# A nanobody on the β-sheet of an archaeal N-acetyltransferase

The surface this nanobody covers is mostly an exposed face of β-sheet, with aromatic and aliphatic side chains in the middle and charged ones around the rim. It belongs to an N-acetyltransferase from a Candidatus Verstraetearchaeota archaeon. Every structure and binding outcome here is a computed prediction, with no assay behind it.

Target sequence: MSARNQESTYKPIIRESQGLIFIRLAPGKYAFLRYSVNEGKMFINEAYTPEEYRGRGLATKLMEAAVSYAKERNLKIIPVCSFARHYLNKHPELSNLFEQA

Starting nanobody: QVQLQESGGGLVQAGGSLRLSCAASGTFYRIFLMGWYRQAPGKERELVASIFGASVTDYADSVKGRFTISRDNAKNTVYLQMNSLKPEDTAVYYCAVEESIGGADGGAKTYWGQGTQVTVSS

Predicted structure:
């Protein structure tokens, strides 16, 4: 099976006008990050994964999309929500991209 | 607490139309998902349509092409336009919203309306 098919199973979508990065899981079921951008900083304000979908790496995929988005736009990330702070702790190689909230 | 006020149900002949409205009010942080569910006698409650954020919609297969969900961005109000109604659409329709409880830890709380009866006669 191609890696491309597996990678696209849970592909995050970004809606900049709403400050959302999200994955459509099923009708009416979404995992998402909510963010804001101010003064060159991307604040990761909220993360949510429906309980029945937890443990599948969805919040991690959302953070990966946020990191890529921030790098592309030369933004620093402010990890406001606890998941974003946990992600930074697990990825010390990204410390130069993050600032403390 | 979120309070939901549904309106627009009633009796209609097959082939007719109804428009449901649901206004969310009260104290809340952020409503990220609004939708309509229905429950016919003896059946499980099922999703009819939902809207995530401002414009990302989902529909049950049985209503695609006939029903349209929309929301008013400023009023926390969701609408369901129901066209080409069929007797099998007869049910109590419930508005539901999901509020994020905010902050760094995430989480959501679901609120349900009291329901409005839609009856489609043949």
């Amino acid at each position: 099976m191609s890696a491309r098919n597996q990678e696209s199973t849970y592909k995050p979508i970004i809606r900049e006008s709403q400050g959302l990065i999200f994955i459509r899981l099923a009708p009416g079921k979404y995992a998402f990050l909510r963010y804001s951008v101010n003064e060159g900083k991307m604040f990761i304000n909220e993360a949510y994964t429906p309980e029945e979908y937890r443990g599948r790496g969805l919040a991690t995929k959302l953070m990966e999309a946020a990191v890529s988005y921030a790098k592309e736009r030369n933004l620093k990330i402010i990890p406001v929500c606890s998941f974003a702070r946990h992600y930074l702790n697990k990825h010390p190689e990204l410390s130069n991209l993050f600032e403390q909230a | 607490q979120v309070q939901l006020q549904e309106s627009g149900g009633g009796l209609v002949q097959a082939g007719g139309s109804l428009r449901l409205s649901c206004a969310a009010s009260g104290t809340f942080y952020r409503i990220f998902l609004m939708g309509w569910y229905r429950q016919a006698p003896g059946k499980e409650r099922e999703l009819v349509a939902s809207i995530f954020g401002a414009s990302v919609t989902d529909y049950a297969d049985s209503v695609k092409g006939r029903f349209t969900i929309s929301r008013d961005n400023a009023k926390n109000t969701v609408y369901l336009q129901m066209n080409s109604l069929k007797p099998e659409d007869t049910a109590v329709y419930y508005c539901a919203v999901e509020e994020s409880i905010g902050g760094a830890d995430g989480g959501a709380k679901t609120y349900w309306g009291q329901g409005t009866q839609v009856t489609v006669s043949s």

Residues are numbered sequentially along each chain, without an antibody numbering scheme. The target's Leu20, Phe22, Tyr30, Phe32 and Tyr48 form the hydrophobic middle, bordered by Arg15, Gln18, Arg24, Arg34 and Glu46. Mutations always refer to the binder, and each mutant is built on and compared with the best design so far.

## The sheet face and its borders

For F52Y with A108L, predicted binding falls sharply. Beforehand, the binder's Phe52 in CDR2 lies against the target's Leu20, Phe22, Tyr30 and Phe32, while Ala108 in CDR3 rests on the target's Tyr48. The mutant has no reliable docked structure. A hydroxyl buried among nonpolar groups could be costly, as could a leucine crowding Tyr48, but the pair cannot separate these explanations.

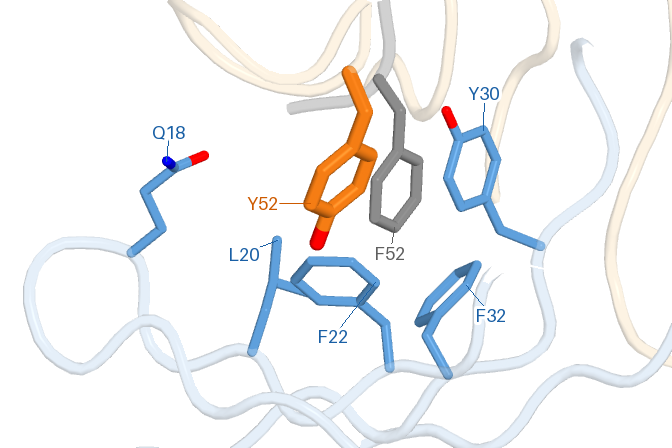
F52Y laid onto the earlier pose, with the old side chain gray, the new one orange and the target's Gln18, Leu20, Phe22, Tyr30 and Phe32 blue. Each close-up shows one of several predicted models, with close polar atoms joined by dashes; some don't hold up in repeat predictions, and the text doesn't count them.

With G53V and E98T, the best design so far is outperformed in predicted binding. Gly53 in CDR2 only grazes the target's Gln18, whereas valine reaches its Leu20. In CDR3, Glu98 skims the target's Tyr48 and threonine makes no lasting contact. The binder's Arg30 stops packing on the target's Arg34, and its Ala54 loses a backbone hydrogen bond to Gln18. Covering a leucine plausibly outweighs these losses, although neither mutation is tested alone. Both are carried forward.

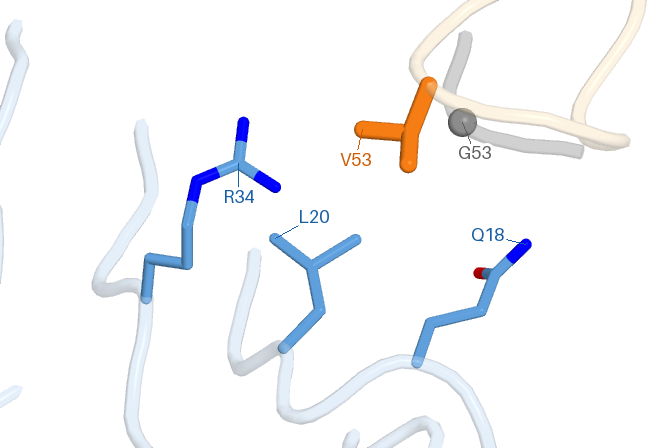
G53V with the target's Gln18, Leu20 and Arg34.

Against the best design so far, S100P with D105M likely loses on binding. In CDR3, Ser100 hydrogen-bonds to the target's Glu46, and Asp105 to its Ser82. Proline can only lean on the glutamate, and methionine merely brushes the target's Arg54. Giving up these polar partnerships may explain the loss, and proline may also constrain the loop.

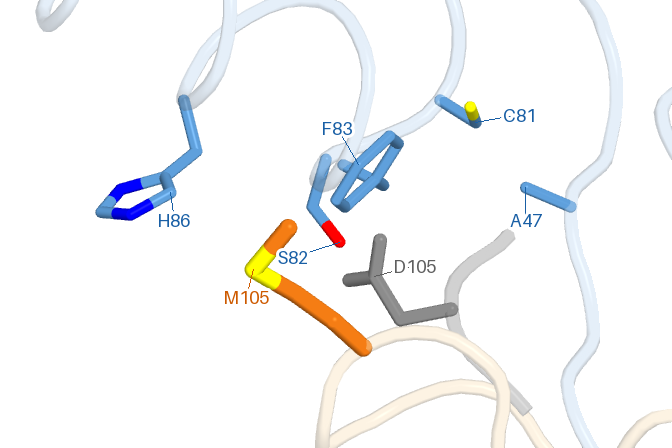
D105M with the target's Ala47, Cys81, Ser82, Phe83 and His86.

The expectation for S50R with S55Q is greatly weakened binding. Both CDR2 serines make only marginal contact, Ser50 with the target's Gly28 and Ser55 with its Arg15 and Gln18. The mutant cannot be placed with confidence. Slight contact need not mean spare room, and a long arginine may not fit beside the target's loop, though the glutamine could share the blame.

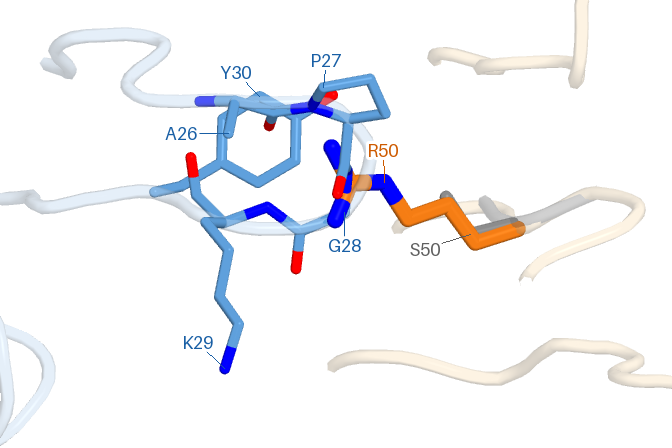
S50R laid onto the earlier pose, near the target's Pro27, Gly28, Lys29 and Tyr30.

Computed binding for L33Q with V53Y is essentially unaltered. In CDR1, Leu33 packs on the target's Tyr30, and glutamine exchanges this for a hydrogen bond to the backbone of its Gly28. Tyr53 covers the target's Leu20 as valine does, and the binder's Arg30 again packs on the target's Arg34. The changes may each be neutral or may cancel, and neither is kept.

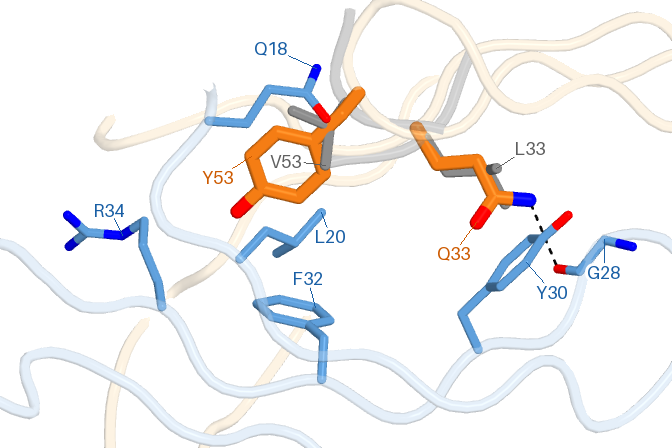
V53Y and L33Q with the target's Gln18, Leu20, Gly28, Tyr30, Phe32 and Arg34.

Under A54N, predicted affinity goes down. Ala54 in CDR2 lightly touches the target's Gln18, while asparagine finds no steady partner. So faint a contact hardly explains the drop. An amide may sit poorly here if it sheds water without gaining a hydrogen bond.

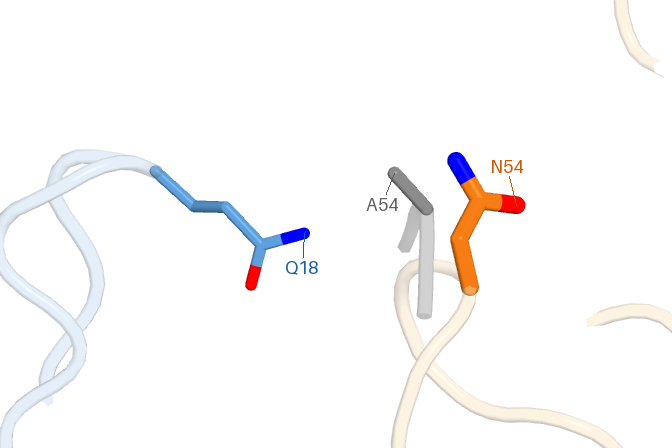
A54N beside the target's Gln18.

## The aromatic patch and the loops around it

For F32T, predicted binding drops steeply. The binder's Phe32 in CDR1 packs against the target's own Phe32 and Tyr48, and with threonine no dependable complex emerges. This single mutation shows how much rests on the position. A short, partly polar side chain presumably cannot span the surface that the ring covers.

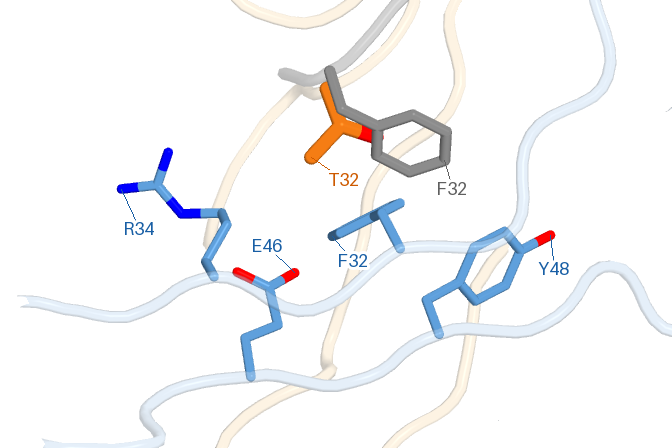
F32T with the target's Phe32, Arg34, Glu46 and Tyr48.

With S50D and A108I, the best design so far remains much the better binder in the prediction. The mutant has no credible pose, so neither Ser50's light touch on the target's Gly28 nor Ala108's packing on its Tyr48 can be followed. Charges of both signs at binder position 50, and both bulkier residues at 108, now accompany large losses. Tight space is a reasonable inference, but each change has come with another.

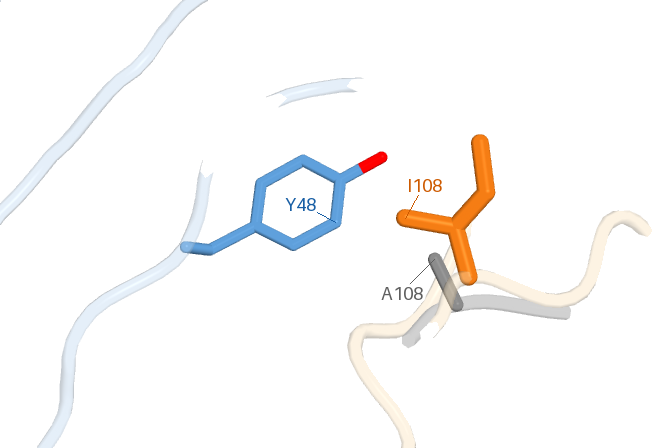
A108I laid onto the earlier pose, beside the target's Tyr48.

Against the best design so far, R30K with F52G likely loses by a wide margin. The binder's Arg30 in CDR1 forms a salt bridge with the target's Glu46 but lies near the like charge of its Arg34. Lysine keeps that charge, whereas glycine removes the whole Phe52 ring from the hydrophobic patch. No trustworthy pose results. The missing ring is the likelier cause, though it is not isolated.

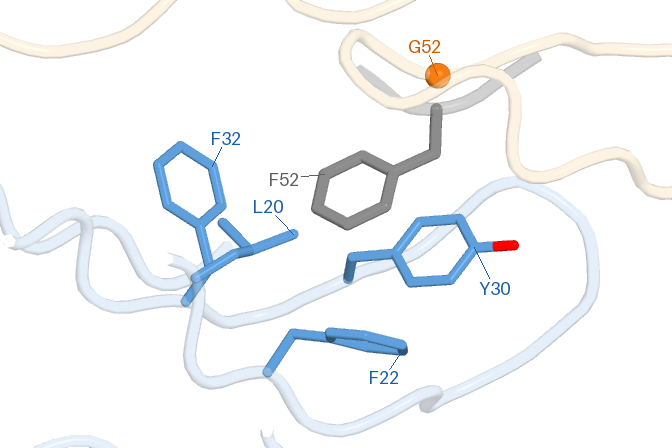
F52G laid onto the earlier pose, with the target's Leu20, Phe22, Tyr30 and Phe32.

The expectation for A54T with S55D is stronger binding. Where Ala54 only grazes the target's Gln18, threonine packs against its Arg15, Gln18, Leu20 and Phe22. Asp55 gives up serine's faint contacts and forms no steady new one. The binder's Leu33 gains packing on the target's Gly28 and Val56 on Phe22, while Phe52 leaves Leu20. Threonine's compact branch may fill a hollow that asparagine cannot, but the credit belongs to the pair. Both are carried forward.

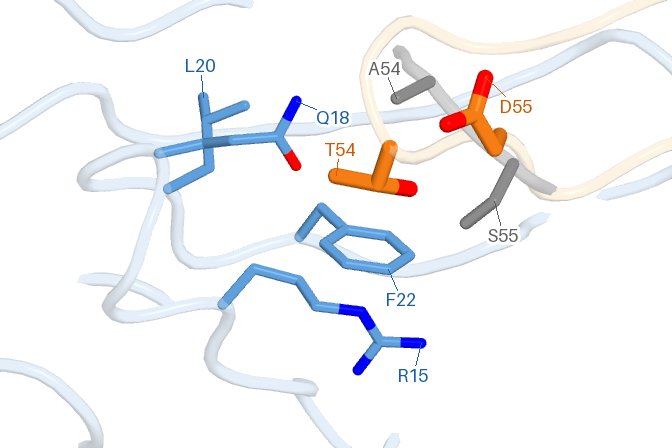
A54T and S55D with the target's Arg15, Gln18, Leu20 and Phe22, the old binder laid onto the new pose.

Computed binding for G106L with A108L is far weaker. In CDR3, the Gly106 backbone hydrogen-bonds to the target's Arg54, and Ala108 lies on its Tyr48. The mutant's placement is uncertain. Leucine may forbid a backbone turn that glycine allows, and enlarging position 108 again coincides with a large loss.

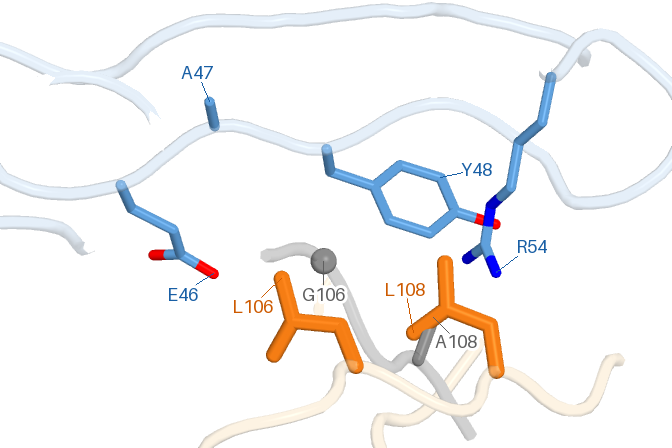
G106L and A108L with the target's Glu46, Ala47, Tyr48 and Arg54.

Under R30F, predicted affinity goes up. In the best design so far, the binder's Arg30 no longer holds any steady contact. Phenylalanine packs on the target's Leu20, Phe32 and Arg34. It probably helps by extending the hydrophobic cover and by offering Arg34 a neutral ring in place of another positive charge. The gain belongs to this mutation alone, and it is carried forward.

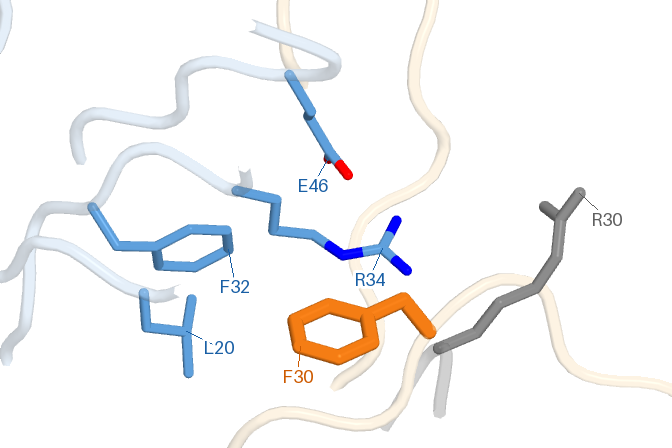
R30F with the target's Leu20, Phe32, Arg34 and Glu46.

For F32Y with D105F, predicted binding goes down. The binder's Tyr32 keeps the packing on the target's Phe32 and Tyr48 and adds a hydrogen bond to Tyr48. Asp105, by now only brushing the target's Arg54, becomes a phenylalanine without a steady partner. The contacts do not explain the loss. The hydroxyl's bond may not repay its desolvation, or removing the aspartate may be costly.

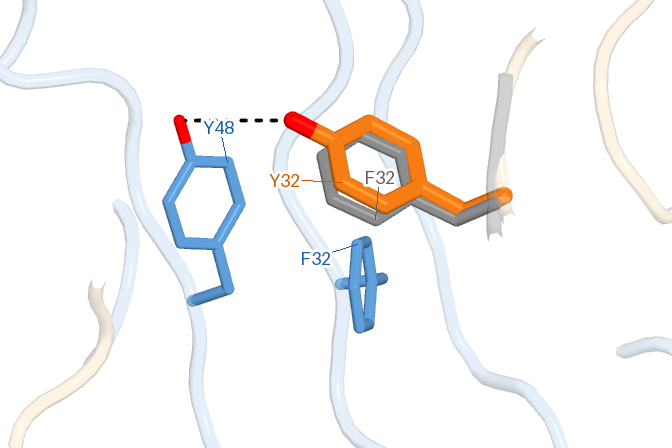
F32Y with the target's Phe32 and Tyr48.

## The helix edge and the CDR2 contact surface

With A104S, the best design so far is matched in predicted binding. Ala104 in CDR3 just reaches the target's helical Ser82, and serine instead packs on its Cys81. Hydrogen bonds reappear from the binder's Tyr29 to the target's Arg34 and from Asp105 to Ser82. Such peripheral bonds may be worth little more than the bonds to water they replace. The mutation is not kept.

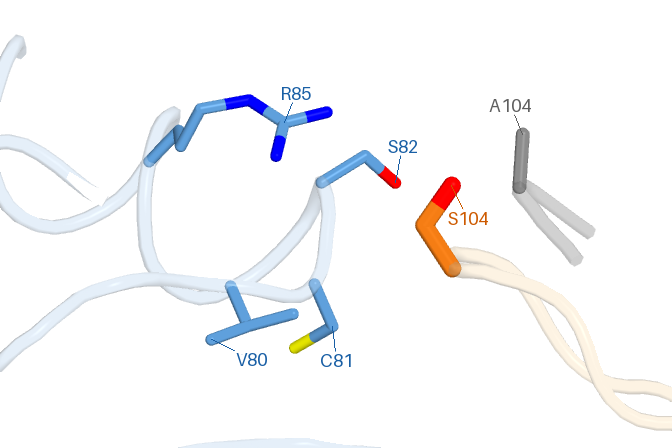
A104S with the target's Val80, Cys81, Ser82 and Arg85, the old binder laid onto the new pose.

Against the best design so far, F52I likely loses heavily. Isoleucine retains the ring's contacts with the target's Phe22 and Tyr30 but misses its Phe32. CDR1 also rearranges: the binder's Phe30 leaves the target's Leu20 and Phe32, and the binder's Phe32 trades Tyr48 for Leu20 and Tyr30. The binder's Ser100 now touches the target's Phe32. Hydrophobicity alone is apparently insufficient, and the flat ring may hold its neighbors in place.

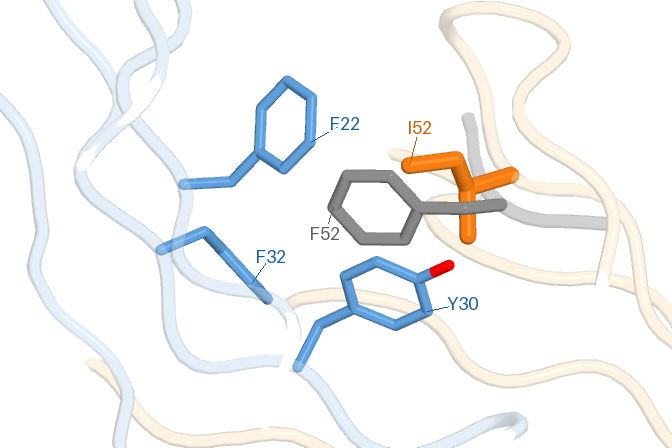
F52I with the target's Phe22, Tyr30 and Phe32.

The expectation for A104L is about unchanged binding. Leucine turns alanine's glancing contact with the target's Ser82 into packing, but seems to gain little against a small polar residue. With serine equally neutral, this binder position looks permissive. Alanine stays.

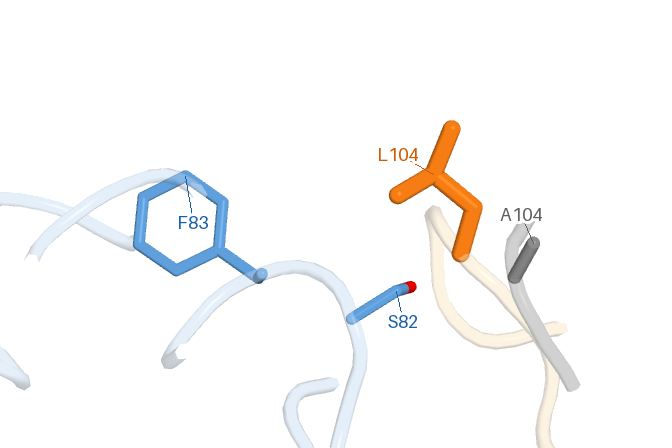
A104L with the target's Ser82 and Phe83.

Computed binding for V56T with E99D is weaker. Val56 in CDR2 packs on the target's Phe22 and Tyr30, while threonine keeps only Tyr30. Neither acid at CDR3 position 99 steadily contacts the target. Replacing a methyl with a hydroxyl beside aromatic rings is the more visible cost, though an effect of Asp99 on loop shape remains possible.

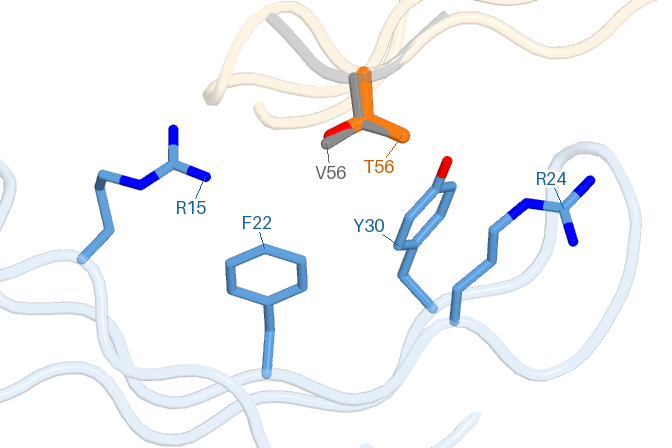
V56T with the target's Arg15, Phe22, Arg24 and Tyr30.

Under F52M, predicted affinity declines. Like isoleucine, methionine touches the target's Phe22 and Tyr30 but not its Phe32, and the binder's Val53 loses a backbone hydrogen bond to the target's Gln18. The loss is smaller than with isoleucine, perhaps because a flexible, unbranched chain adapts better to the ring's space. Phenylalanine stays.

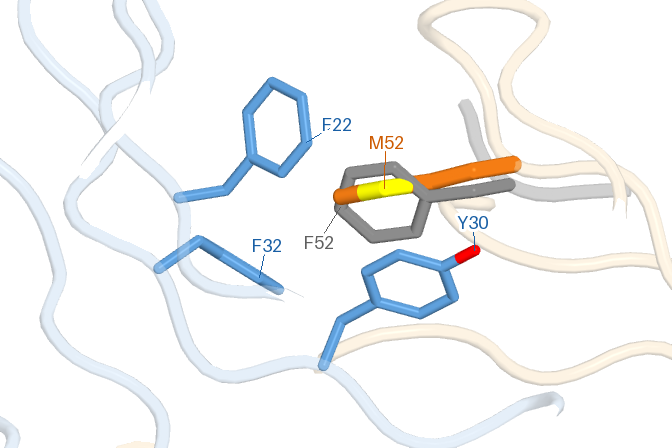
F52M with the target's Phe22, Tyr30 and Phe32.

## What the surface asks of a binder

The best design overall carries R30F, G53V, A54T, S55D and E98T. Its modelled interface is confident, and its predicted binding is far better than that of the starting nanobody.

Final nanobody: QVQLQESGGGLVQAGGSLRLSCAASGTFYFIFLMGWYRQAPGKERELVASIFVTDVTDYADSVKGRFTISRDNAKNTVYLQMNSLKPEDTAVYYCAVTESIGGADGGAKTYWGQGTQVTVSS

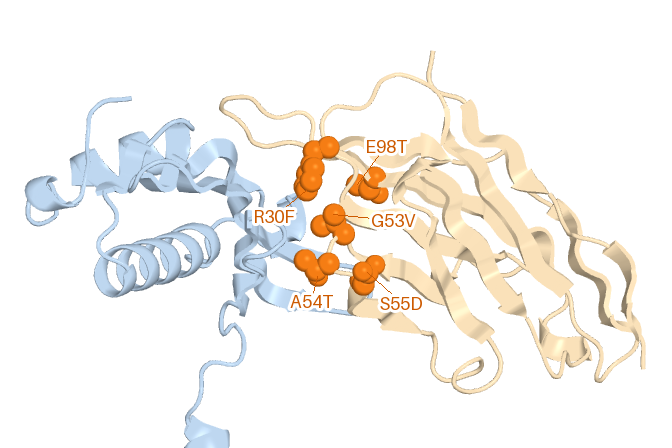
The whole final complex, with the target pale blue, the binder pale orange and the side chains that differ from the start as orange spheres.

The predictions favor phenylalanines at binder positions 30, 32 and 52, all meeting the target's Phe32 and together reaching its Leu20, Phe22, Tyr30, Arg34 and Tyr48. Single mutations support each of these choices. Compact, branched Val53, Thr54 and Val56 appear to suit the surface running from the target's Gln18 to Tyr30, though that evidence comes from paired mutations.

At the rim, the binder's Ser100 hydrogen-bonds to the target's Glu46. The binder's Asp58 forms a salt bridge with the target's Arg24 and hydrogen bonds to its Tyr30 and Gly28 backbone, while framework Leu47 rests on Pro27. Asp58 and Leu47 are never varied, so their worth is untested.

The predictions disfavor replacing the rings at binder positions 32 and 52 with nonaromatic side chains, and placing asparagine at 54. Less certainly, they warn against adding hydroxyls to those rings, enlarging Ser50, Gly106 or Ala108, and making Asp105 hydrophobic. Extra contacts near the target's helix bring no predicted gain. The favored binder covers the sheet closely with well-shaped nonpolar side chains and keeps its polar partners at the edges.